The binder, a 125-residue nanobody, covered a largely helical surface of an HMA domain-containing protein from Thermotogae. This surface was rich in acidic side chains, with leucines and lysines among them, and extended into the neighboring loops. A prediction model supplied every structure and outcome described here, so effects on binding are plausible estimates and were not measured.

Target sequence: MKKVIIIEGMTCDHCVMHVKKELEKLEGVKILSVEIGKAIIEGENLDDNLIKEAVDEAGYEVKEIKENDDEEHHMEHKHHQHEKHHHGHHNKKEGHSGNCCH

Starting binder sequence: QVQLQESGGGLVQAGGSLRLSCAASGRTESVRMYGWFRQAPGKEREFVATISVRYGTTYYTDSVKGRFTISRDNAKNTVYLQMNSLKPDDTAVYYCAAAERFHARYYNEEHYDYWGQGTQVTVSS

This is the structural model for those sequences.
Amino acid sequence: MKKVIIIEGMTCDHCVMHVKKELEKLEGVKILSVEIGKAIIEGENLDDNLIKEAVDEAGYEVKEIKENDDEEHHMEHKHHQHEKHHHGHHNKKEGHSGNCCH
Amino acid sequence: QVQLQESGGGLVQAGGSLRLSCAASGRTESVRMYGWFRQAPGKEREFVATISVRYGTTYYTDSVKGRFTISRDNAKNTVYLQMNSLKPDDTAVYYCAAAERFHARYYNEEHYDYWGQGTQVTVSS
């Protein structure tokens, strides 16, 4: 069974390595790809809650988990979403809370 | 530092029920999963059940599925193991365990940082 995992908070290749490292702890998992904002894994009896816990341990949050490939490209055709996709309620510089790029 | 104290063990006839409690104290806000393990005489300690603090998800070893229920009362910092339809094979010392990090291999005791002293459960035929 293939799962497409949409992940918030990833900004660079370092984030990718952390997420991959934690996902590899899942039993019976095959990592197909991990890229900024998205991971694709395959395995038998993958538990969505274990996936969420693994991503949380890497420092990020799962937004959505999709099974199979039928939905992964819908968002690419929507140019006219809200322009402000940054969680733009503020960009206050707070002590560098450990973005993944360091 | 987290301290765990089990209670509720005892002698019960086969088919009966017991509820174990595990009271957690200390820096309990740092705990991300709680588990129950058991050790029968002459055997290695084995996994029984785990509950994730963040998502409330529960996992069980196959031999107790459908008979045991792990639960948590956050307000009381207490984890429970409700054991129904008890069998003589369930006789063991039951240990409560806690971890500051969740691990996908929750069934391995090496991922738990804190342990209680254990409570004896004896199931007679």

Residues are numbered sequentially along each chain, without an antibody numbering scheme. In the starting model, the binder's CDR2 loop lay against target Asp47, Asn49, Leu50, Glu53 and Asp56, while CDR3 reached target Lys25, Leu26, Glu27, Leu50, Glu53 and Glu57. Each mutant was made from, and compared with, the best design so far, called the template.

## Mutant 1: S52D and R105Q

When S52D and R105Q were applied, contact with the target was predicted to weaken. In the template, CDR2 Ser52 hydrogen-bonded to target Glu53, and CDR3 Arg105 to the backbone of target Lys25. The mutant could not be placed with confidence, so its own contacts were unknown. Adding a carboxylate beside Glu53 while removing a positive charge plausibly suited this acidic surface poorly, although the two effects could not be separated. The template was retained.

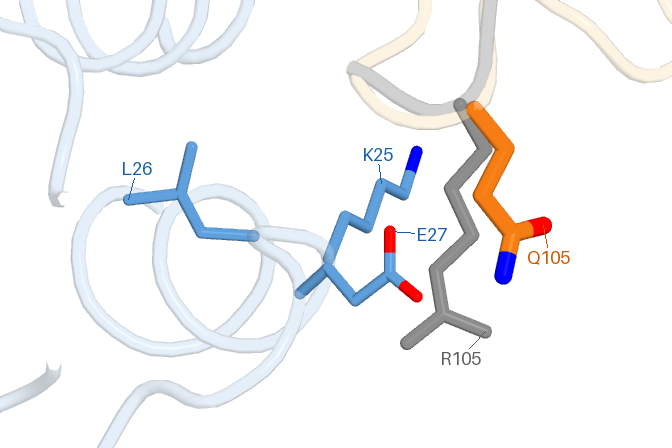
R105Q near target Lys25, Leu26 and Glu27, overlaid on the earlier pose, with the old side chain gray, the new one orange and target residues blue. The close-ups each come from a single predicted structure, whose polar contacts are dashed; the text goes by what most predictions agree on, which may be fewer bonds.

## Mutant 2: A104H and Y107E

Introduced into the template, A104H and Y107E produced a loss in computed binding. Both lay in CDR3, where Ala104 had rested against target Lys25 and Leu26, and Tyr107 had hydrogen-bonded to target Glu27. No reliable binding mode emerged. Histidine may have crowded the space that alanine occupied, or glutamate may have been repelled by Glu27. Neither change was kept.

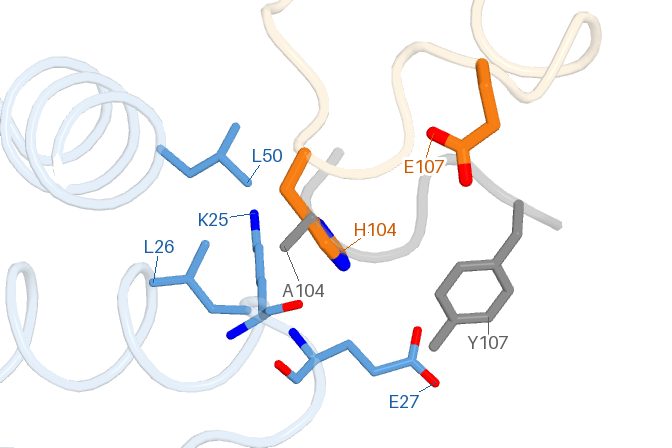
A104H and Y107E with target Lys25, Leu26, Glu27 and Leu50.

## Mutant 3: R54S and A104P

In the predictions, R54S with A104P seemed to help binding. CDR2 Arg54 had lain against target Asp56 and formed a salt bridge with it, whereas Ser54 engaged the same residue through a hydrogen bond. Pro104 kept the alanine's packing against target Lys25 and Leu26, while binder Arg105 lost its hydrogen bond to the Lys25 backbone.

These contacts did not readily explain the gain. Proline restricts the backbone and may have steadied CDR3, and serine has less flexibility to lose on binding than arginine, but neither change was tested alone. This mutant became the template.

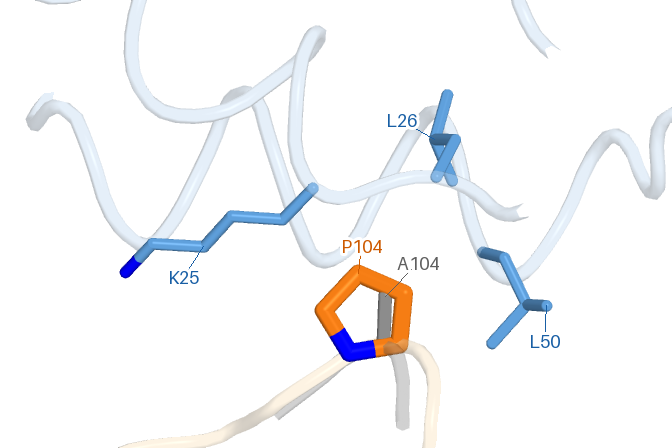
A104P with target Lys25, Leu26 and Leu50.

## Mutant 4: S54D and Y55D

For S54D with Y55D, predicted binding was much lower. In the template, Ser54 hydrogen-bonded to target Asp56, and the neighboring Tyr55 lay across target Lys52, Glu53 and Asp56. The model found no dependable placement for the mutant. The changes removed an aromatic ring and brought negative charges toward Glu53 and Asp56, making both lost packing and repulsion likely causes. The pair was discarded.

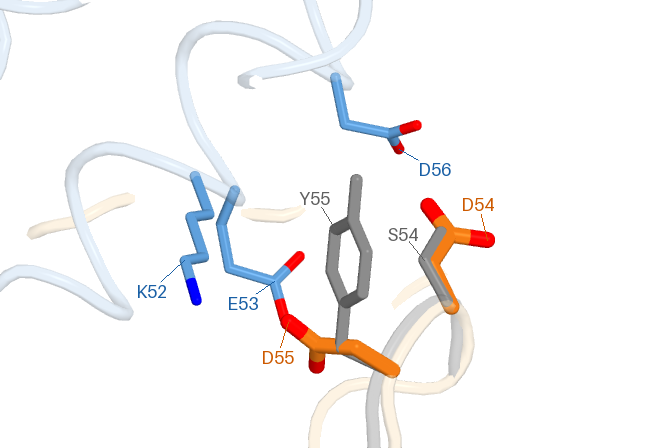
S54D and Y55D, superimposed on the earlier pose, with target Lys52, Glu53 and Asp56.

## Mutant 5: S52R and P104T

Against the target, the S52R/P104T mutant performed far worse than the template in the model. The changes replaced the serine that bonded to target Glu53 and the proline that touched target Lys25 and Leu26, and the resulting complex was too uncertain to interpret. Arginine might have complemented Glu53 in charge, but its length may have been hard to accommodate. Threonine could equally have loosened CDR3. The template stood.

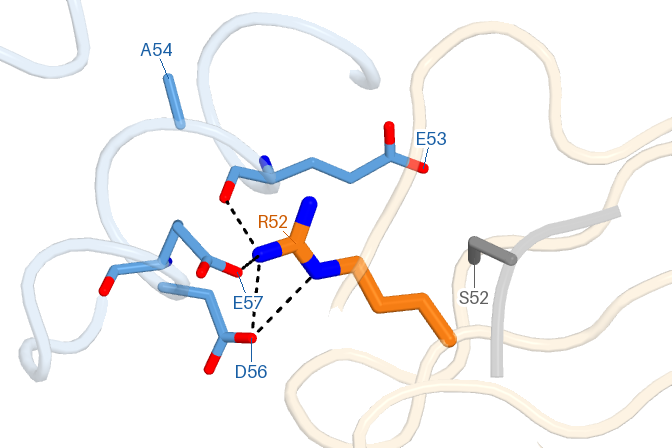
S52R with target Glu53, Ala54, Asp56 and Glu57.

## Mutant 6: Y55F and F102R

The model suggested that Y55F with F102R severely hindered recognition of the target. Tyr55 had covered target Lys52, Glu53 and Asp56. CDR3 Phe102 had packed against target Leu50 and Glu53, with a backbone hydrogen bond to target Glu57. The mutant's position was unresolved. Y55F removed only a hydroxyl, whereas F102R put a charged chain where a ring had met a leucine, so the latter was the likelier cause, though this was not isolated. Both changes were dropped.

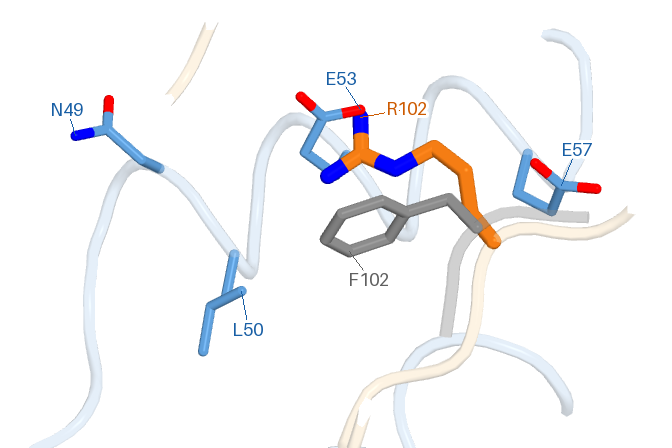
F102R, set onto the earlier pose, with target Asn49, Leu50, Glu53 and Glu57.

## Mutant 7: Y55D

When Y55D was applied alone, contact with the target was expected to weaken sharply. The tyrosine's packing on target Lys52, Glu53 and Asp56 gave way to no credible binding mode. This change was therefore enough to produce a large loss without the S54D of mutant 4. A short carboxylate presumably could neither cover the helix as the ring had nor sit comfortably near its acidic groups. Tyr55 was retained.

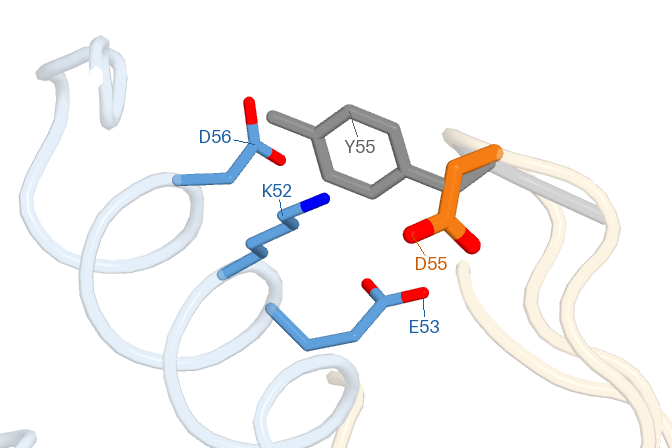
Y55D, placed on the earlier pose, with target Lys52, Glu53 and Asp56.

## Mutant 8: Y55K and R101S

Introduced together, Y55K and R101S produced a large loss in predicted binding. Tyr55 had packed along the target helix. CDR3 Arg101 had rested on target Glu57 and formed salt bridges with it and Glu22, while lying close to the like charge of target Lys25. The mutant could not be docked convincingly. If position 55 was responsible, a positive charge was no substitute for the ring, but the simultaneous loss of Arg101 left this open. The template was unchanged.

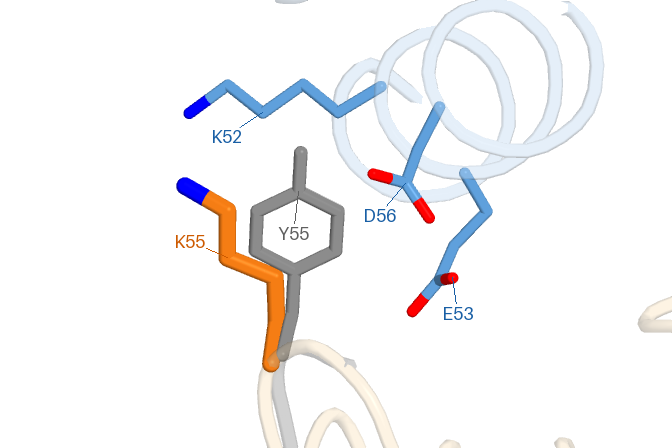
Y55K, overlaid on the earlier pose, with target Lys52, Glu53 and Asp56.

## Mutant 9: F102H

F102H seemed to hurt modelled binding badly. Phe102 had packed on target Leu50 and Glu53 and bonded to Glu57 through its backbone, and no trustworthy complex was obtained with histidine. Because histidine is also aromatic but is smaller and more polar, the result suggested that this site needed a sizeable hydrophobic surface against Leu50. That reading also fitted the arginine in mutant 6. Phe102 stayed.

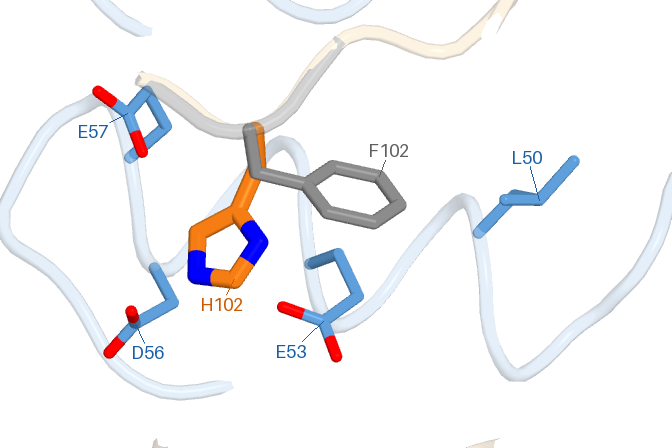
F102H, superimposed on the earlier pose, with target Leu50, Glu53, Asp56 and Glu57.

## Mutant 10: R101S

For R101S alone, computed binding was higher. Serine gave up the arginine's salt bridges to target Glu22 and Glu57 and hydrogen-bonded to Glu57 instead. It also removed the positive charge near target Lys25, and binder Thr57 in CDR2 gained a hydrogen bond to target Glu53.

Relief of repulsion, perhaps with a small adjustment of the fit, apparently outweighed the lost salt bridges. The result also pointed to Y55K as the damaging change in mutant 8. R101S was carried into the template.

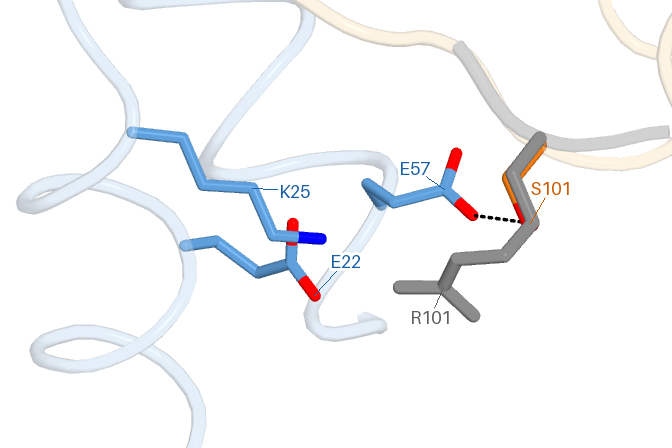
R101S with target Glu22, Lys25 and Glu57.

## Mutant 11: E29F

Against the target, the E29F mutant was predicted to perform on par with the template. Neither glutamate nor phenylalanine at this CDR1 position made a persistent contact with the target. Even a large shift in chemistry probably mattered little away from the interface. The change was not adopted.

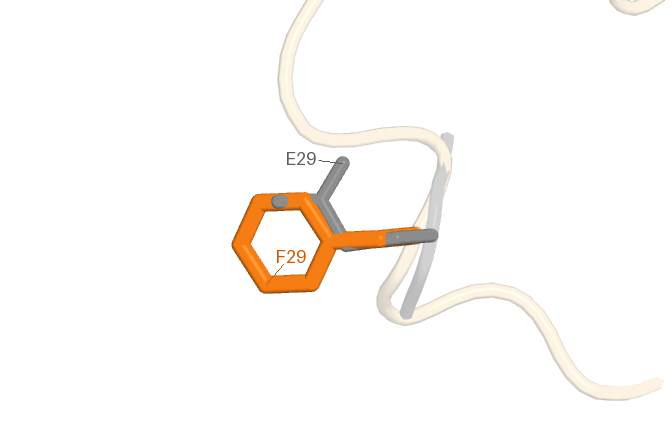
E29F, with no target residue close enough to be drawn.

## Mutant 12: Y107L

The model suggested that Y107L greatly hindered recognition. The CDR3 tyrosine had hydrogen-bonded to target Glu27, and the leucine mutant had no well-defined placement. A leucine side chain cannot donate a hydrogen bond, and neither could the charged glutamate of mutant 2. Both results were consistent with a need for a donor facing Glu27, although the ring itself may also have contributed. Tyr107 was kept.

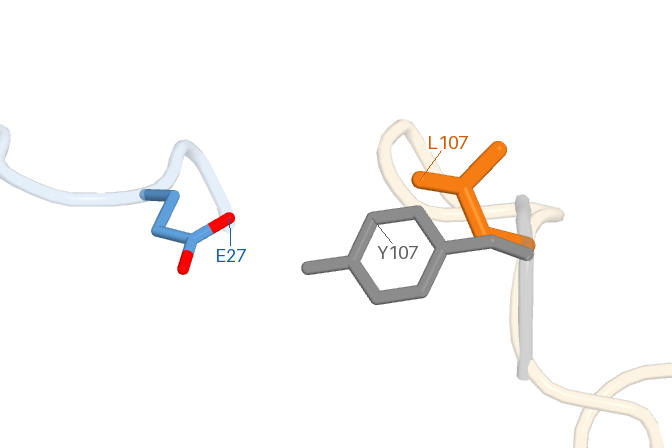
Y107L, set onto the earlier pose, with target Glu27.

## Mutant 13: Y59M and P104K

When Y59M and P104K were applied, contact with the target was predicted to weaken greatly. CDR2 Tyr59 had hydrogen-bonded to target Asp47 and packed against Asp47 and Leu50, while Pro104 had rested on target Lys25 and Leu26. The mutant's contacts could not be assigned reliably. Methionine lacked the tyrosine's hydroxyl and ring, and lysine brought a flexible, positive chain toward Lys25. Either could have accounted for the loss, and neither was kept.

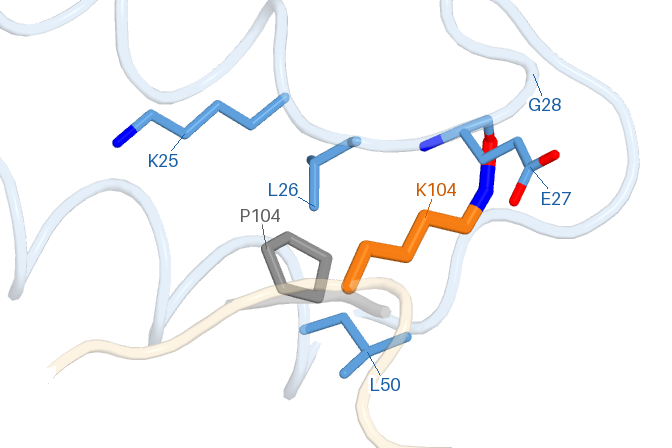
P104K with target Lys25, Leu26, Glu27, Gly28 and Leu50.

## Mutant 14: S52L and H111Y

Introduced into the template, S52L and H111Y produced a gain in predicted binding. Leu52 packed against target Glu53 in place of the serine's hydrogen bond, while CDR3 position 111 had no lasting target contact as either residue. Binder Tyr55 gained a backbone hydrogen bond to Glu53, and binder Phe102 extended its packing to target Ala54 and Glu57. In exchange, binder Arg32 lost a salt bridge to target Asp56, and binder Thr57 and Ser101 lost their hydrogen bonds to target Glu53 and Glu57, respectively.

The interface thus appeared to trade polar contacts for closer packing. An uncharged leucine may have suited the aliphatic part of Glu53 better than the aspartate or arginine tried earlier, but an indirect effect of Tyr111 could not be excluded. Both changes entered the template.

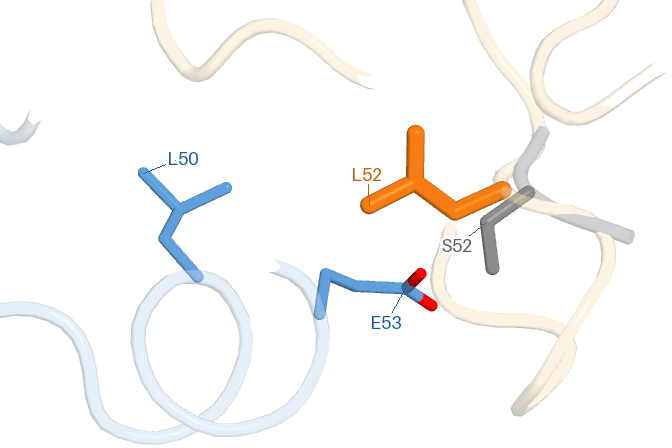
S52L with target Leu50 and Glu53, the old binder overlaid on the new pose.

## Mutant 15: R32T and Y59K

R32T with Y59K seemed to hurt computed binding considerably. CDR1 Arg32 formed a salt bridge with target Glu57 in the template, whereas Thr32 made no stable contact. Lys59 still touched target Leu50 and formed a salt bridge with target Asp47, replacing the tyrosine's hydrogen bond and packing on that aspartate. The new charge pair evidently did not make up for losing the arginine, the ring or both. The template was retained.

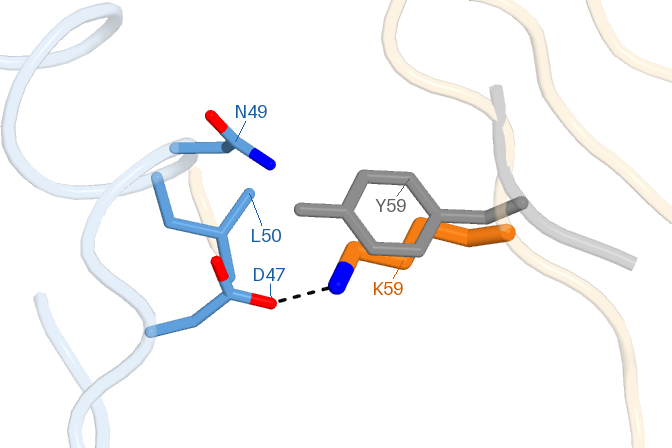
Y59K with target Asp47, Asn49 and Leu50.

## Mutant 16: S54G

For S54G, predicted binding was far lower. Glycine removed the side chain that had hydrogen-bonded to target Asp56, and the model no longer settled on a convincing complex. Arginine and serine had both engaged Asp56, so the lack of a donor was a reasonable explanation. Added flexibility next to binder Tyr55 may also have contributed. Ser54 remained.

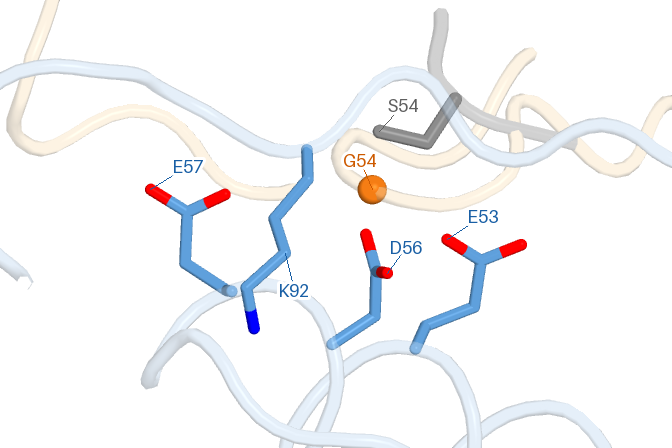
S54G with target Glu53, Asp56, Glu57 and Lys92.

## Overall result

The best design was mutant 14, which carried S52L, R54S, R101S, A104P and H111Y. It was predicted to bind far better than the starting nanobody, although its interface was modelled with only moderate confidence.

Final binder sequence: QVQLQESGGGLVQAGGSLRLSCAASGRTESVRMYGWFRQAPGKEREFVATILVSYGTTYYTDSVKGRFTISRDNAKNTVYLQMNSLKPDDTAVYYCAAAESFHPRYYNEEYYDYWGQGTQVTVSS

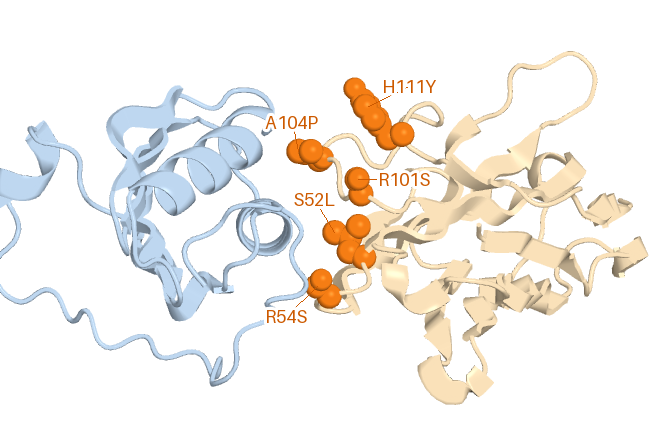
The final complex, with the target pale blue, the binder pale orange and side chains that differ from the start shown as orange spheres.

The predictions favored aromatic and hydrophobic packing on the target helix. Binder Phe102 covered target Leu50, Glu53, Ala54 and Glu57, and binder Tyr55 covered target Lys52, Glu53 and Asp56. Leu52 of the binder added packing on Glu53, as did Tyr59 and Tyr106 on Leu50 and Thr57 on Asn49. A compact nonpolar residue at binder position 104 suited target Lys25 and Leu26.

Around this core, the predictions favored hydrogen-bond donors facing target carboxylates: Ser54 to Asp56, Tyr107 to Glu27 and, with less direct evidence, Tyr59 to Asp47. Binder Arg32 and Arg105 formed salt bridges with target Glu57 and Glu27, respectively, though neither was tested alone.

The predictions disfavored charged replacements for binder Tyr55, polar replacements for Phe102, and loss of the donors at positions 54 and 107. Every mutant that added an acidic side chain fared worse. Positive charge was no general remedy for this acidic surface, however, and near target Lys25 a small neutral serine at binder position 101 was preferred to arginine.